# Nanobody mutations against an Enterobacterales cytoplasmic protein

The target is a cytoplasmic protein from Enterobacterales.

Target sequence: MTTPRHELDIAPAQPPYDQDEIVDALMEGAVLTRLGGLRVLRVGDNVFINSERLEMANAEAADALCRYTIIGKKELGEALQDSAFVTELTELINQGYWFFNE

Starting nanobody, numbered sequentially rather than by an antibody scheme: EVQLVESGGGVVQPGGSLRLSCAASGFTISNYSMYWYRQAAGIERELIASISRNGSTTYVDSVKGRFTISRDNSENTMYLQMNSLRAEDTGLYYCAAFFRGVGGGRPGEYQYWGQGTLVTVSS

This is the structural model for those sequences.
Amino acid sequence: MTTPRHELDIAPAQPPYDQDEIVDALMEGAVLTRLGGLRVLRVGDNVFINSERLEMANAEAADALCRYTIIGKKELGEALQDSAFVTELTELINQGYWFFNE
Amino acid sequence: EVQLVESGGGVVQPGGSLRLSCAASGFTISNYSMYWYRQAAGIERELIASISRNGSTTYVDSVKGRFTISRDNSENTMYLQMNSLRAEDTGLYYCAAFFRGVGGGRPGEYQYWGQGTLVTVSS
Repeated sequence: MTTPRHELDIAPAQPPYDQDEIVDALMEGAVLTRLGGLRVLRVGDNVFINSERLEMANAEAADALCRYTIIGKKELGEALQDSAFVTELTELINQGYWFFNE
Repeated sequence: EVQLVESGGGVVQPGGSLRLSCAASGFTISNYSMYWYRQAAGIERELIASISRNGSTTYVDSVKGRFTISRDNSENTMYLQMNSLRAEDTGLYYCAAFFRGVGGGRPGEYQYWGQGTLVTVSS
């Protein structure tokens, strides 16, 4: 079989979330779960998700995305005030790389 | 029974206006983001407007400035005010509700769709 070893079962959000929906959910206590099998790599201050570089202004948020498979507002902290980070997080969620449970 | 029911469609001349309603029963819309989709003959269904739980709105470019989405949680209803209608606005209009709350959704309660209301813009 020459197909890829194991393709991620990625289900993009339909309809996509708006940024305010993401922030509101997190501030209300929602948690995000990382898609199983997602390739996450940190090289210095850079974070790569499936080979795409994230623009990371907050080192603690970058670390949280790399270290944990379940994150909420506690783990993300002040990064939720950073519009560039929220934009990238929203894209990750809408691509299906992170998702809300329950 | 859970339902979303669209109403307000009809036949209108170019430049005219229509107001669509989407009434929910069997659930409350307060924890849902609400959406209008449009499907013209031979074309795939497209999202045209959205409104979040807190009232933030988005529109596709083709309807910006002409259509206004709104919601009234106390009436459990969403609306689409359509002004300056064009022939290309002709189509079947669907409302949809997608759960955006925390810890409240049961299996099968994450999304609901209406059956559609027809809008025909013809001279």

Every structure and binding outcome here is computed, and nothing has been measured.

## V102L

Swapping in V102L is predicted to make the nanobody a weaker binder. In the starting design, our first template, V102 of CDR3 rests against target E28 and A30. Leucine is only one carbon larger, yet the mutant cannot be placed reliably, so the contacts offer no explanation.

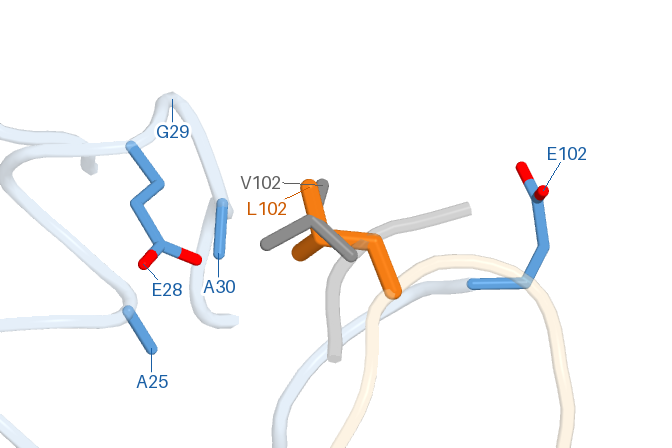
V102L near target E28, G29 and A30, with the old side chain gray, the new one orange and target residues blue. Throughout, dashed lines are the polar contacts of just the one model drawn; only those that persist from model to model count as bonds in the text.

## Y35R+N54F+G103F

For Y35R+N54F+G103F, the computed call on binding is strongly unfavorable. In the template, Y35 of CDR1 lies against target P15, N54 of CDR2 hydrogen-bonds to target D20 and D24, and G103 of CDR3 has no consistent partner. No dependable complex emerges. Phenylalanine cannot replace those hydrogen bonds, but any of the mutations could be responsible.

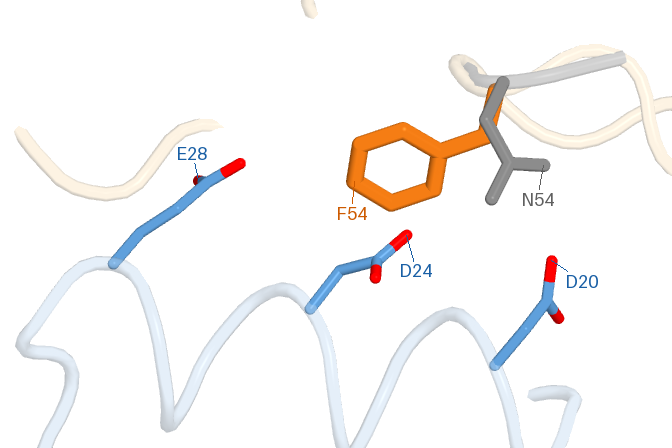
N54F, overlaid on the template's pose, near target D20, D24 and E28.

## S52N+R53Y+V102Q

With S52N+R53Y+V102Q, modelled binding appears greatly diminished. The template's S52 hydrogen-bonds to target D20 and touches E21, while its R53 forms a salt bridge with target E28, which binder V102 also contacts. The mutant's placement is uncertain. Removing a positive charge from this acidic neighborhood may contribute.

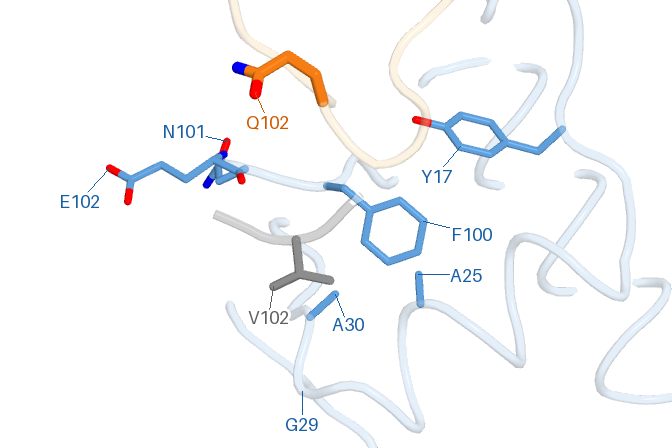
V102Q, overlaid on the template's pose, near target A25, G29 and A30.

## N54R+R100K+P107F

Against the template, N54R+R100K+P107F likely wins on predicted binding, and becomes the new template. Binder R54 trades asparagine's hydrogen bonds for packing against target D20 and D24 and a salt bridge to D24. Binder R53 now pairs with that aspartate too, although S56 loses its hydrogen bond to target D20.

In CDR3, K100 keeps arginine's hydrogen bond to the target's P15 backbone and its contact with Y17 and E21, but loses the E21 salt bridge. Binder F107 grazes target Q14 and Y17, where proline had no lasting contact. Extra positive charge facing the aspartates plausibly helps, though no mutation can be credited alone.

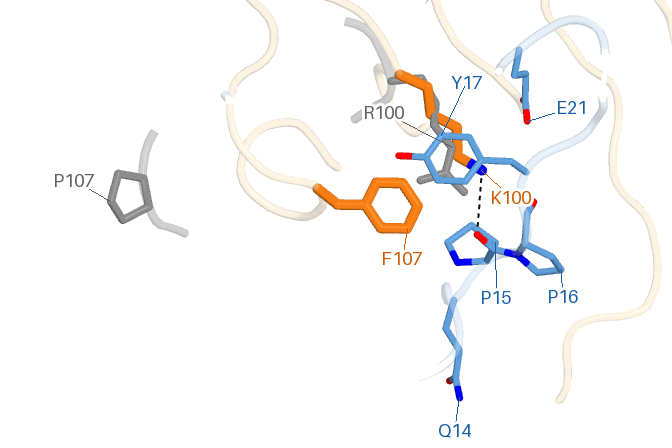
R100K and P107F with target Q14, P15, Y17 and E21.

## V102I+R106S+Y110V

Under V102I+R106S+Y110V, predicted binding is severely impaired. In the template's CDR3, V102 covers target E28, G29 and A30, R106 leans on target E102, and Y110 makes no regular contact. Without a trustworthy model of the mutant complex, we cannot say which change matters.

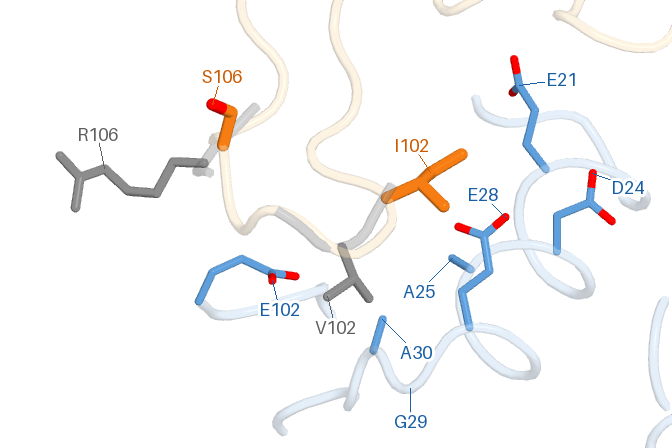
V102I and R106S with target E28, G29, A30 and E102.

## V102K

Computationally, the V102K mutant binds better than the template, and replaces it. Lysine keeps valine's contact with target G29 and A30, loses that with E28, and forms no salt bridge. However, binder E109 no longer sits close to the like-charged target E102, so the benefit may be electrostatic.

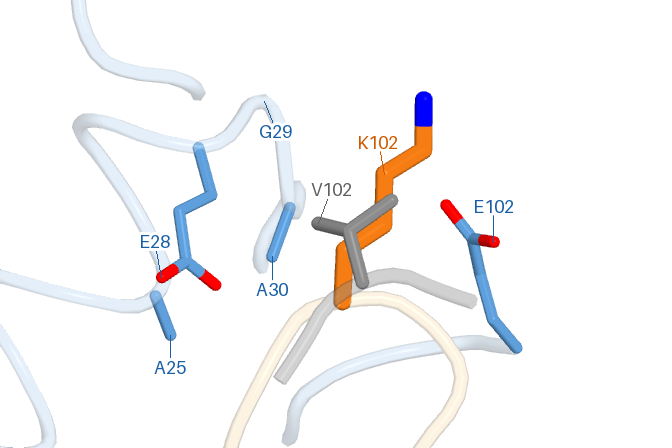
V102K beside target E28, G29, A30 and E102.

## R53G

Introducing R53G is expected to leave a much weaker binder. The template's R53 forms salt bridges with target D24 and E28, and with glycine there is no convincing bound arrangement. This lone mutation suggests that the arginine anchors CDR2 to the acidic helix, although glycine could also loosen the loop.

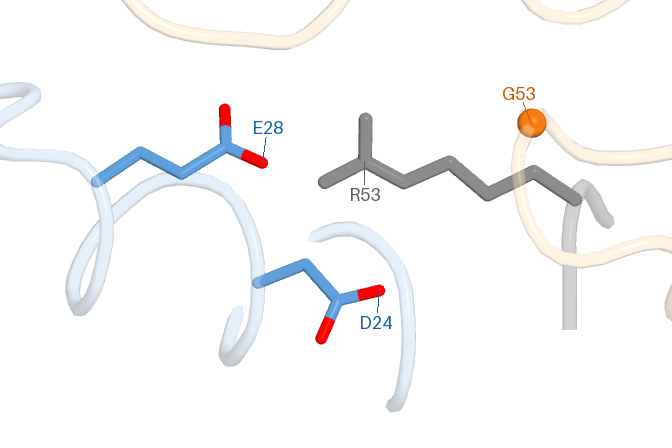
R53G opposite target D24 and E28.

## F98I+K100R

The predicted effect of F98I+K100R on binding is favorable, and both mutations are carried forward. In CDR3, I98 sits against target P15 as phenylalanine did. The restored R100 regains its salt bridge to target E21 and hydrogen-bonds to the backbone of P16 as well as P15. Arginine's broad guanidinium group may serve these partners better than lysine's amine, but its effect is not isolated.

The nanobody also shifts. Its S33 and S52 leave target E21 for D18, and its R53 loses the salt bridge to target E28.

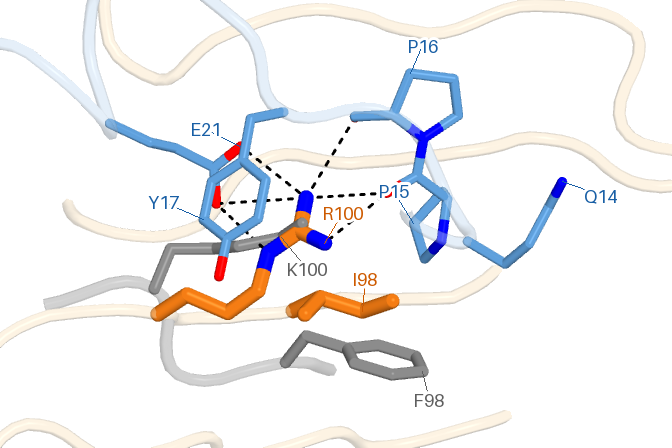
F98I and K100R with target P15, P16, Y17 and E21.

## S33F+Y35P+S52N

In the presence of S33F+Y35P+S52N, computed binding appears sharply reduced. In CDR1, F33 replaces serine's hydrogen bond to target D18 with packing against P15 and E21, while binder P35 loses tyrosine's contact with target P15. Binder N52 keeps the hydrogen bond to target D20 and adds one to D18. The nanobody moves, reconnecting R53 with target E28 but taking F107 off target Y17, A25 and F100. The lost nonpolar packing may outweigh the polar gains.

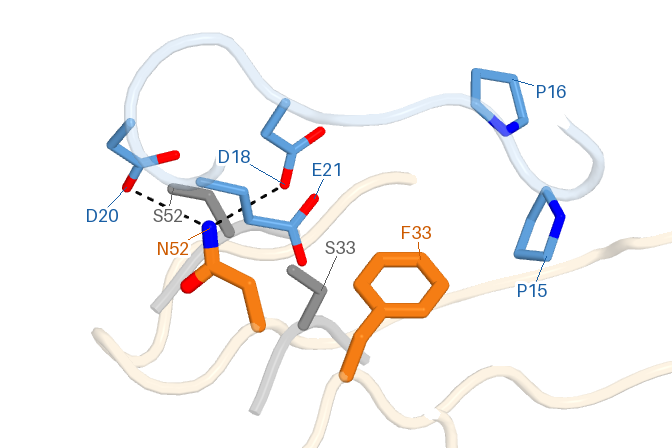
S33F and S52N near target P15, D18, D20 and E21.

## R54H

R54H likely loses to the template on modelled binding. Histidine still touches target D20 and hydrogen-bonds to D24, but arginine's salt bridges to these aspartates disappear, and binder F107 slips off target A25. Since histidine is mostly neutral, this argues for a positive charge at binder position 54, perhaps along with greater reach.

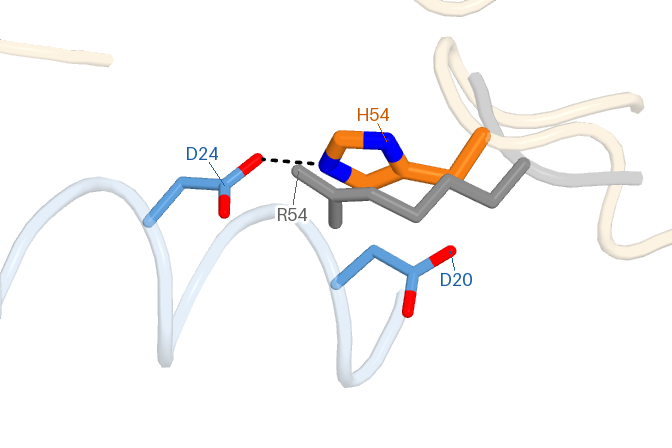
R54H facing target D20 and D24.

## K102T+F107L

Binding under K102T+F107L is predicted to be heavily impaired. Binder T102 gives up lysine's contacts with target G29 and A30, instead touching A25 and hydrogen-bonding to E28. The template's F107 spans target Y17, A25, F100 and N101, whereas leucine reaches only Y17 and F100. The smaller nonpolar surface, the lost charge, or both could account for the decline.

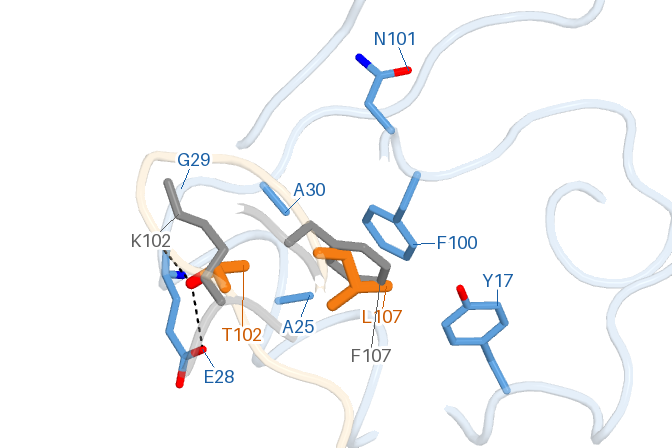
K102T and F107L with target Y17, A25, E28 and F100.

## R100L

In the calculations, the R100L mutant binds far less well than the template. Leucine can reproduce neither arginine's hydrogen bonds to the target backbone at P15 and P16 nor its salt bridge to E21. The mutant finds no reliable docking position, suggesting that these polar interactions help seat CDR3.

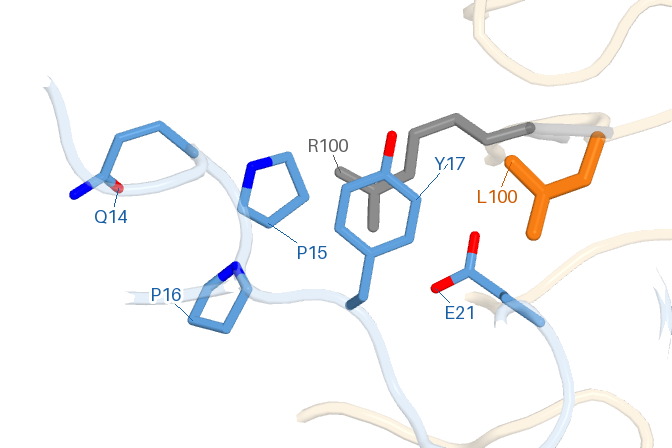
R100L, overlaid on the template's pose, near target P15, P16, Y17 and E21.

## R54H+F107N

For R54H+F107N, the computed verdict on binding is very unfavorable. Binder H54 again exchanges salt bridges for a hydrogen bond to target D24, and N107 lets go of the patch that phenylalanine covered. The nanobody shifts, and regaining contacts from S33 to target E21 and R53 to target E28 does not compensate. R54H alone costs less, so losing the aromatic ring probably adds to the damage.

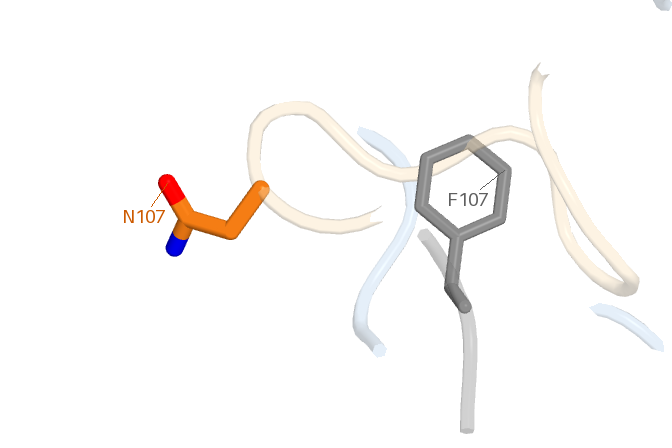
F107N, with the template laid onto the mutant's pose and no target residue near enough to draw.

## S52K+R100N+F107R

With S52K+R100N+F107R, predicted binding appears much diminished. Together these remove serine's hydrogen bond to target D20, arginine's salt bridge to target E21, and the ring lying against target Y17 and F100. No credible complex results. Net positive charge rises, so charge alone seems insufficient on this acidic target.

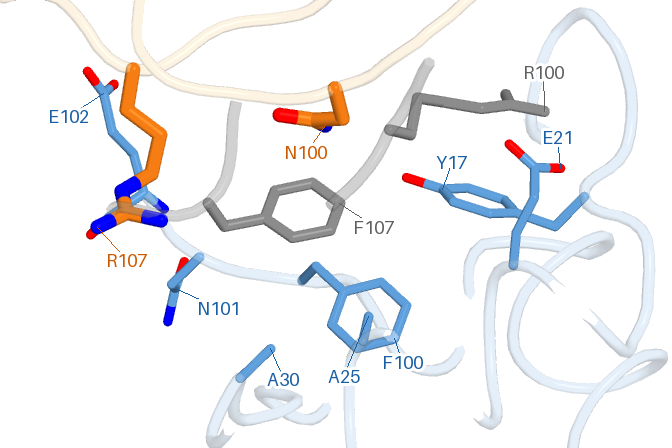
R100N and F107R, overlaid on the template's pose, near target Y17, E21 and F100.

## Y35P

Against the template, Y35P likely loses by a wide margin on computed binding. Proline only brushes target P15, where tyrosine made steady contact, and the nanobody moves, bringing its R100 against target E21. Besides offering less surface, proline lacks a backbone NH and may distort the strand at the end of CDR1.

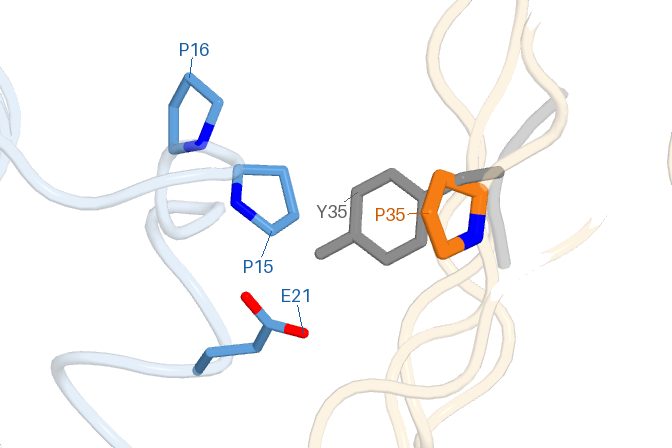
Y35P beside target P15, P16 and E21.

## G101Y+K102L+F107I

Modelled binding under G101Y+K102L+F107I is greatly impaired. Binder G101 skims target A25, whereas tyrosine finds no stable partner. Binder L102 leaves lysine's site for target Y17, A25 and F100, previously covered by binder F107, while the new I107 lies against target F100, N101 and E102. Binder Y35 and L47 gain contacts with target P16. The rearranged CDR3 apparently fits less well, though the mutations cannot be separated.

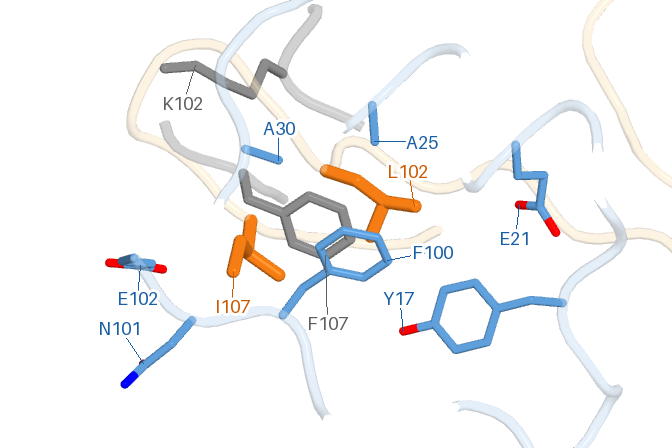
K102L and F107I with target Y17, A25, F100, N101 and E102.

## N54R+F98I+V102K+P107F

The best design overall is the template left by F98I+K100R. It differs from the start by N54R+F98I+V102K+P107F, has a confidently modelled interface, and is predicted to bind far better.

Final sequence: EVQLVESGGGVVQPGGSLRLSCAASGFTISNYSMYWYRQAAGIERELIASISRRGSTTYVDSVKGRFTISRDNSENTMYLQMNSLRAEDTGLYYCAAIFRGKGGGRFGEYQYWGQGTLVTVSS

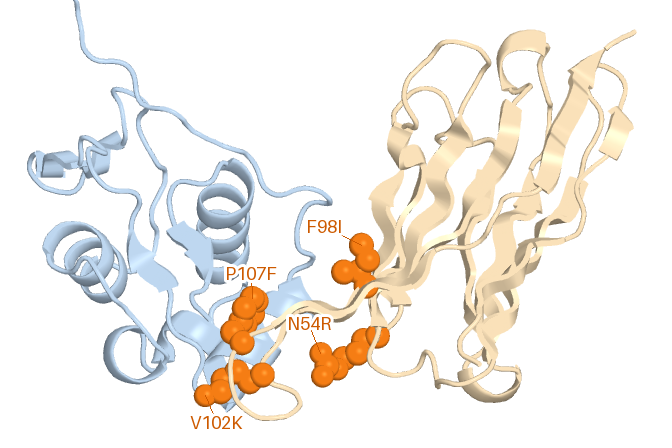
The final complex, with the target pale blue, the binder pale orange and side chains that differ from the start as orange spheres.

## What this target wants

The predictions favor well-placed positive charge along the target's acidic helix. In CDR2, R53 pairs with target D24, and R54 with target D20 and D24. In CDR3, R100 ties target E21 to the backbone of P15 and P16. At binder position 102, facing target E28, G29 and A30, lysine does better than valine, and leucine worse.

They also favor nonpolar packing beside these charges: binder Y35 and I98 against target P15, and an aromatic F107 across target Y17, A25, F100 and N101. The binder's small polar S33 and S52 hydrogen-bond to target D18 and D20 respectively, although neither is tested alone.

The changes to avoid, on these predictions, are neutral replacements for the binder's arginines at 53, 54 and 100, proline at 35, and probably loss of the ring at 107. New contacts elsewhere do not appear to make up for those losses.